# Designing a minibinder against a DUF2917 protein

The target was a DUF2917 domain-containing protein from Comamonadaceae.

Target sequence: MKIQFLNDRLAPDVESQPCVELHHWRILVRGNGDMHLAAQLDSGSLRVTSRLQCMEVSRGMVRTESGRSYRLCAPPEEDELLRPLIELNALRNLLMISGDVSQAIWNAIDAGAWPAGSAVLLPPLQ

Starting binder: MKEIYIEVEVKGNLWRIKIFLNDGGKEKEIAEVIFHPPDDGEEDHELKVEIEFDEDKDEDEKRKELVFVLKVLRDFLAEFNRELAEKLKKQ

Predicted complex (target, then binder):
């Protein structure tokens, strides 16, 4: 088989697309500790975000360094085809990935709070 | 005995990864993967994936083969990136 990962377009300007809903996502950790969303958009396109800055746990809202907000509308992606595809795109964009915090993030969203005695992975929105 | 062998060729901004299955001394190329790395300074971008199958197989078999190839490639790139980062730390 032959598989091509094609570069296409820059994401829309943040002013044009200030918020994106994600149904197919993982949150991956780089070697330096920075976190990034890797996702498939509803359009079918794959996206890797800039560094995550902050999160409103009660609403599942994450803001990236670009200023764009992402709403996590479903549990982390577990599909045996789509998950490795999303992860491959992240590996192509992010030189080194040392961890995956997707389930920890989702557990906090589902509970409406960070677990007691656990580290807060992302600071709250201002 | 079945073994996976991976070749990587880099020409400028293009990465070509070939995945071979060696089964009892017979080597077969099972996949060719072509990466176009993102442009410098790009945040968020749209990426499309195109897949071409070599043989006429039923859809379930095609899906199983694709899942296998994607997992092999993911595991390879994760290990490759980790080893590269370790070499850079020693410099």
């Amino acid at each position: 088989m032959k598989i091509q990962f094609l570069n296409d377009r820059l994401a829309p300007d943040v002013e044009s697309q200030p918020c994106v809903e994600l149904h197919h996502w993982r949150i991956l950790v780089r070697g330096n500790g920075d976190m990034h969303l890797a996702a498939q958009l509803d359009s079918g396109s794959l996206r890797v975000t800039s560094r995550l800055q902050c999160m409103e746990v009660s609403r599942g809202m994450v803001r990236t360094e670009s200023g764009r907000s992402y709403r996590l509308c479903a549990p982390p992606e577990e599909d045996e085809l789509l998950r490795p595809l999303i992860e491959l795109n992240a590996l192509r964009n992010l030189l080194m990935i040392s961890g995956d915090v997707s389930q920890a993030i989702w557990n906090a969203i589902d509970a409406g709070a960070w677990p007691a005695g656990s580290a807060v992975l992302l600071p709250p929105l201002q | 005995m079945k073994e996976i062998y991976i070749e990587v060729e880099v020409k400028g901004n293009l990465w070509r990864i070939k995945i071979f299955l060696n089964d009892g001394g017979k080597e077969k190329e099972i996949a060719e993967v072509i990466f176009h790395p993102p442009d410098d300074g790009e945040e968020d971008h749209e990426l499309k994936v195109e897949i071409e199958f070599d043989e006429d197989k039923d859809e379930d078999e095609k899906r199983k083969e694709l899942v296998f190839v994607l997992k092999v490639l993911r595991d390879f790139l994760a290990e490759f990136n980790r080893e590269l980062a370790e070499k850079l730390k020693k410099q």

Everything said here about structures and binding comes from computational prediction, not measurement.

1. The first candidate made the substitution L66N in the starting binder, which served as the template (the best design so far). Leu66, in the binder's helix, had touched the target's Ile3 and Leu81. The calculation heavily disfavored the change. No reliable binding arrangement emerged, probably because a polar amide suited these greasy neighbors poorly.

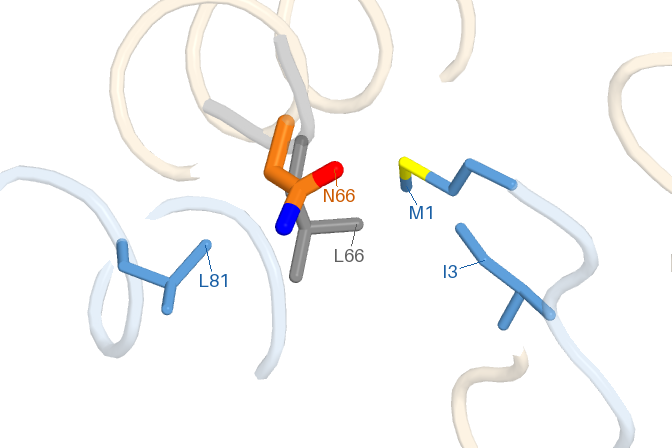
L66N, with the old side chain in gray, the new one in orange, and target residues Met1, Ile3 and Leu81 in blue. These views use one predicted model apiece and draw its polar contacts as dashes; the description keeps to bonds found in a majority of the models.

2. V67W enlarged a helix residue that lay against the target's Glu80 and Leu81. The modelled interaction got weaker. Tryptophan kept both partners, but the salt bridge from binder Arg63 to target Asp79 disappeared, suggesting that the bulky ring disturbed its surroundings.

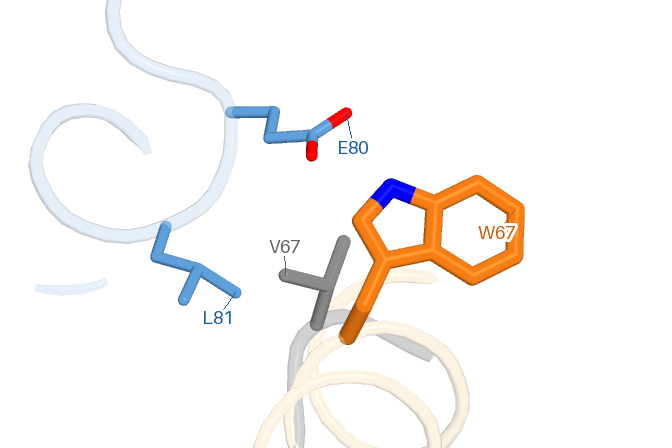
V67W beside target residues Glu80 and Leu81.

3. R63E reversed the charge of the helix arginine that paired with the target's Asp79 and touched Leu81. This candidate came out behind in the prediction. Glutamate still reached Leu81, so the likely cost was the salt bridge, which two acids cannot form.

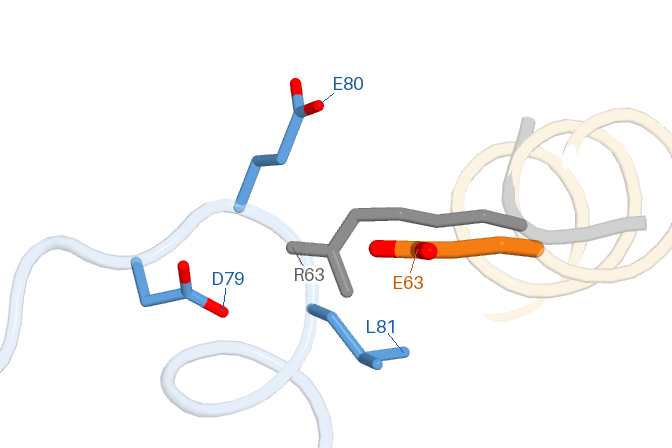
R63E with target residues Asp79, Glu80 and Leu81.

4. L73D put an acid in place of a helix leucine resting on the target's Leu88. By the model, binding became far less likely. The binder could not be placed with confidence, plausibly because burying a charge against leucine is costly.

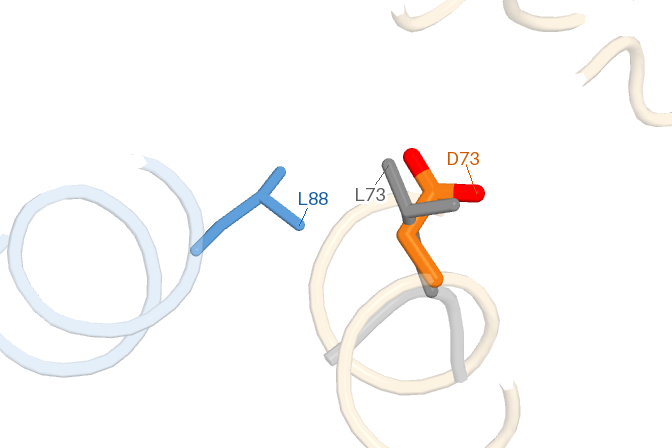
L73D and target residue Leu88.

5. V69L lengthened a helix side chain that contacted the target's Met1. It was predicted to destabilize the complex greatly. Leucine reached Ile3 as well as Met1, but binder Ile30 and Glu32 lost their backbone hydrogen bonds to Met1. The extra bulk may have pried the paired strands apart.

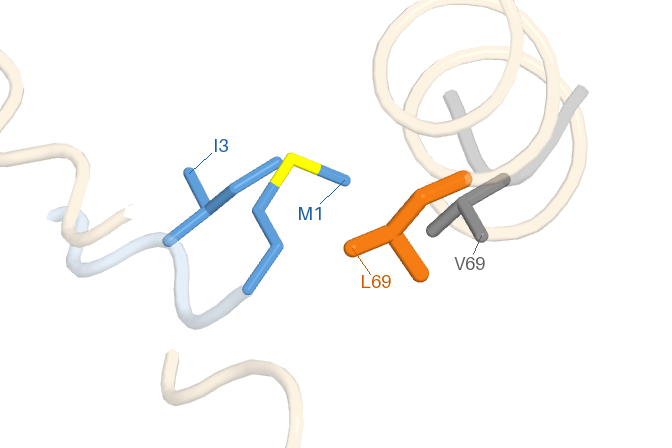
V69L near target residues Met1 and Ile3.

6. I51R replaced an isoleucine in the binder's fourth strand that sat against the target's Ile3. The calculation disfavored it. Arginine only grazed target Lys2, and backbone hydrogen bonds were lost elsewhere, so the isoleucine's nonpolar packing probably helped hold the strands together.

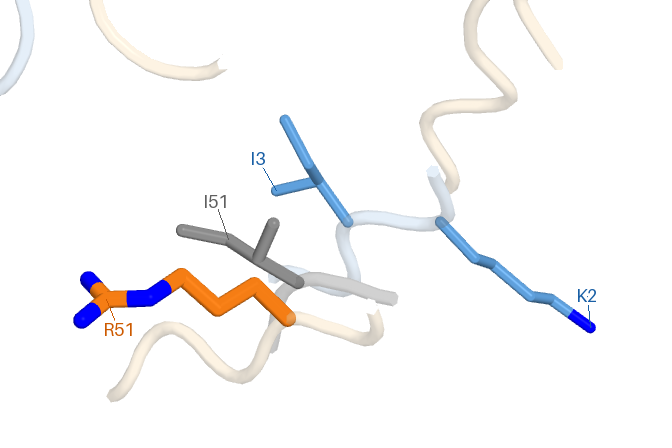
I51R with target residues Lys2 and Ile3.

7. L70V shortened a helix leucine nestled among the target's Leu81, Pro84, Leu85 and Leu88. The prediction was essentially unchanged, and the template stayed. Valine gave up Leu88 but kept the rest, so a smaller branched hydrophobic residue apparently sufficed.

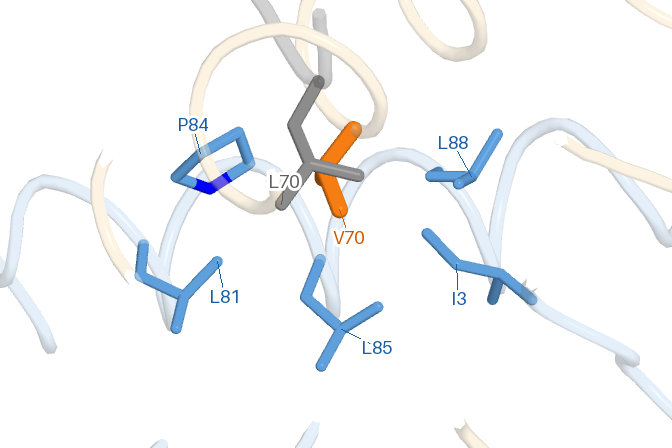
L70V among target residues Leu81, Pro84, Leu85 and Leu88.

8. D44V changed a binder loop aspartate that had a salt bridge to the target's Arg68, hydrogen bonds to Ala11, Ser50 and Tyr70, and contact with Arg47 and Thr49. The candidate came out level in the prediction and was not kept. Valine touched target Leu10 and made backbone hydrogen bonds with Ala11 and Val48, while binder Glu43 bonded to target Thr64 and Ser66, perhaps compensating for the losses.

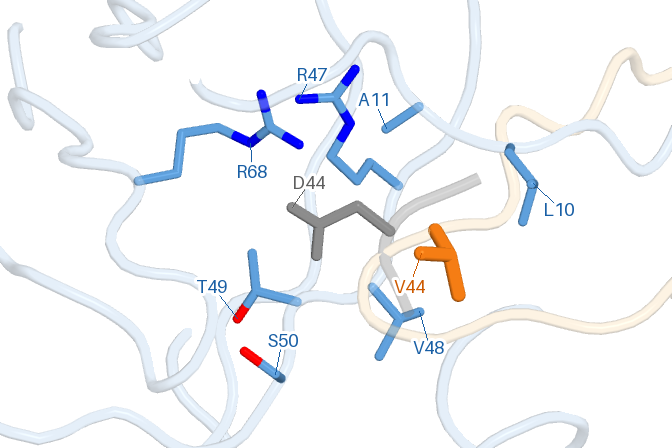
D44V with target residues Leu10, Ala11, Val48, Ser50 and Arg68.

9. L70M put a flexible, unbranched side chain where the template's leucine met target Leu81, Pro84, Leu85 and Leu88. The modelled interaction weakened. Methionine kept only Leu85 and reached over to target Ile3, suggesting that shape mattered alongside hydrophobicity.

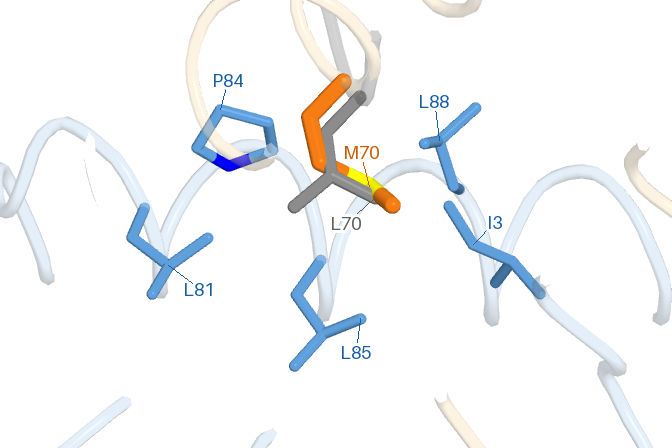
L70M amid target residues Ile3, Leu81, Pro84, Leu85 and Leu88.

10. L66F introduced an aromatic ring at the helix position touching the target's Ile3 and Leu81. It fell far behind in the prediction. Phenylalanine retained both contacts, though binder Leu77 lost target Leu91. The ring may have fitted poorly, but the contacts did not explain so large a drop.

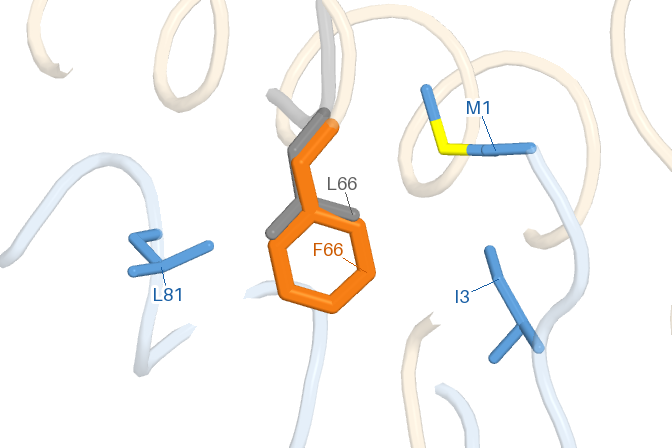
L66F beside target residues Met1, Ile3 and Leu81.

11. L70S offered a small polar residue to the target patch that binder Leu70 had covered, from Leu81 to Leu88. The calculation strongly disfavored it. Serine touched only Pro84, and binder Val49 lost target Leu85. A hydroxyl was presumably poor cover for this nonpolar surface.

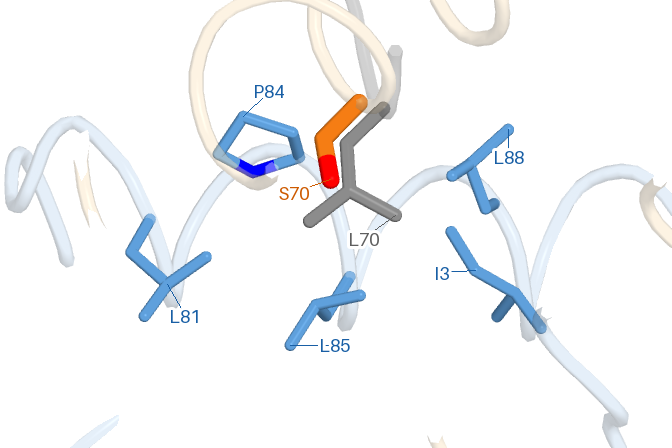
L70S with target residues Leu81, Pro84, Leu85 and Leu88.

12. L70A trimmed the same leucine, on the same patch, to a methyl group. By the model, this candidate was less likely to bind than the template. Alanine merely brushed the leucine's former partners. It was probably too small, although its lack of polarity may explain why it cost less than serine.

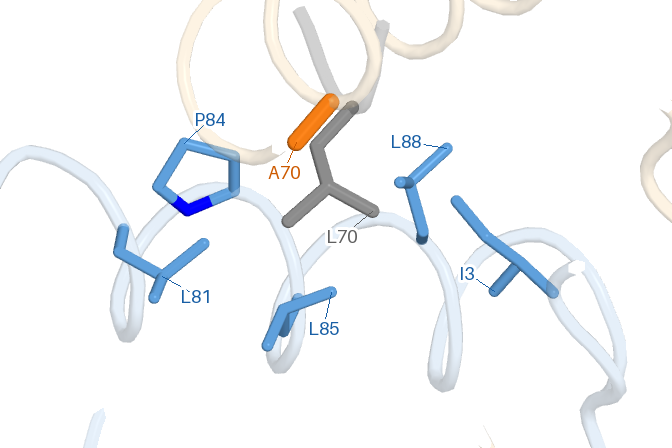
L70A facing target residues Leu81, Pro84, Leu85 and Leu88.

13. V49F enlarged a fourth-strand valine in contact with the target's Phe5, Leu46 and Leu85. The modelled interaction stayed about the same, and the starting binder remained the template. Phenylalanine met the same partners, so there seemed to be room for a ring but no reward for it.

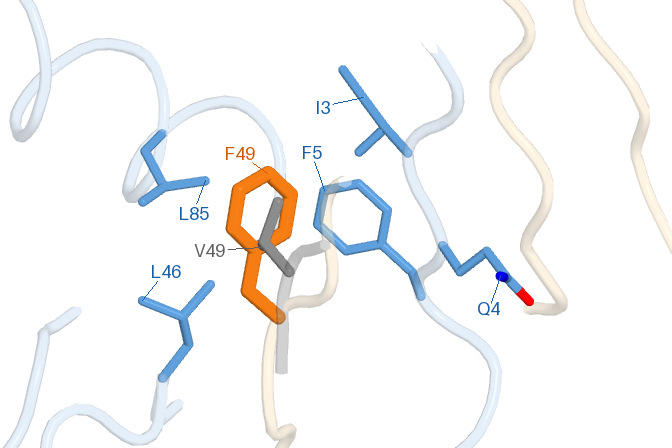
V49F near target residues Phe5, Leu46 and Leu85.

14. H36K replaced a binder loop histidine that touched the target's Leu6 and hydrogen-bonded through its backbone to Phe5 and Arg92. The calculation favored this candidate, which became the template. Lysine kept those bonds but left Leu6, which binder Ile34 picked up. Binder Glu46 also no longer sat near the like-charged target Asp8. Lysine gained no partner itself, so the benefit may have been indirect.

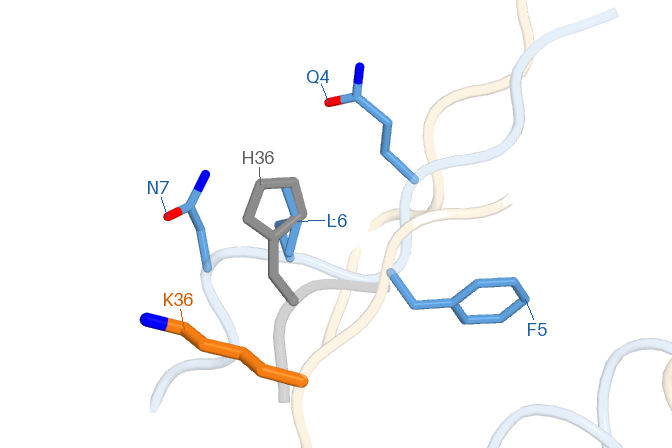
H36K alongside target residues Gln4, Phe5, Leu6 and Asn7.

15. L47V, added on top of H36K, shortened a fourth-strand leucine that touched the target's Phe5, Asn7 and Asp8 and paired with the backbone of Leu46. It was predicted to stabilize the complex and joined the template. Valine traded Asn7 for Leu6 and kept the rest, while binder Trp15 and Pro38 gained contact with target Leu94 and Arg92, respectively. Valine's natural preference for strands may have helped.

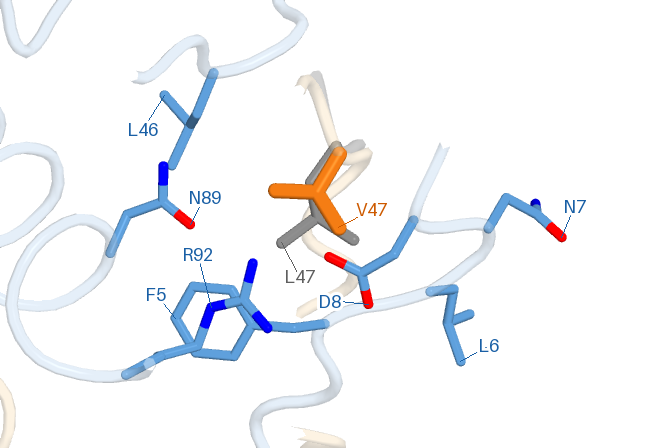
L47V with target residues Phe5, Leu6, Asn7, Asp8 and Leu46.

16. H45D altered a fourth-strand histidine whose backbone hydrogen-bonded to the target's Val48. Against the updated template, it came out behind in the prediction and was dropped. Aspartate lost that bond and only skimmed target Asn7, Ala11, Leu46 and Arg47. As a poor strand former, it may have loosened the pairing.

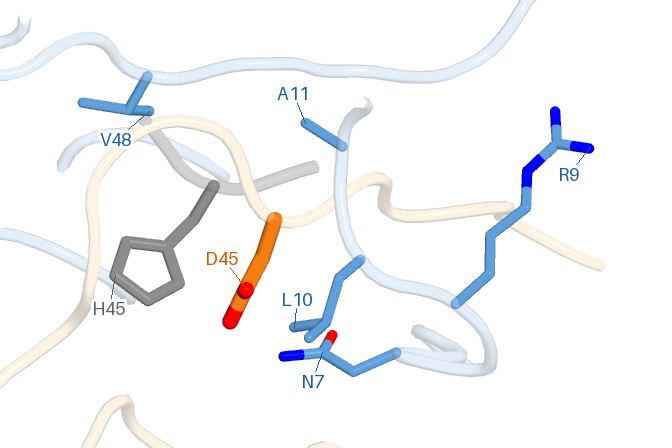
H45D near target residues Asn7, Ala11 and Val48.

The best design carried H36K and L47V, and it came out far ahead of the starting binder in the prediction.

Final binder: MKEIYIEVEVKGNLWRIKIFLNDGGKEKEIAEVIFKPPDDGEEDHEVKVEIEFDEDKDEDEKRKELVFVLKVLRDFLAEFNRELAEKLKKQ

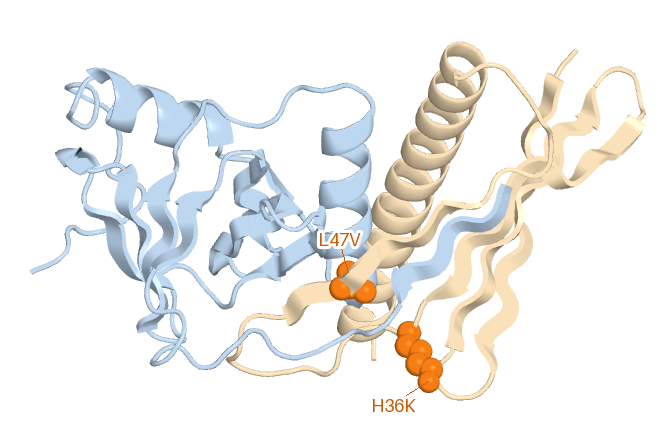
The final complex, with the target in pale blue, the binder in pale orange, and the side chains from H36K and L47V as orange spheres.

For this target, the predictions favored a binder that paired strands with the target's N-terminal segment, through binder residues 30 to 34 and 48 to 52, with His45 and Val47 bonding to the backbone of target Val48 and Leu46. In this part of the binder, they preferred valine to leucine at 47 and lysine to histidine at 36. Arginine at 51 and aspartate at 45 were disfavored, whereas phenylalanine at 49 and valine at 44 were tolerated.

The predictions also favored a binder helix with closely fitted hydrophobic side chains: leucine at 66 and 73, valine at 67 and 69, and leucine or valine at 70, together with Arg63 opposite target Asp79. By the model, the things to avoid were polar or charged residues at 66, 70 and 73, an acid at 63, a tiny or unbranched side chain at 70, and extra bulk at 66, 67 or 69.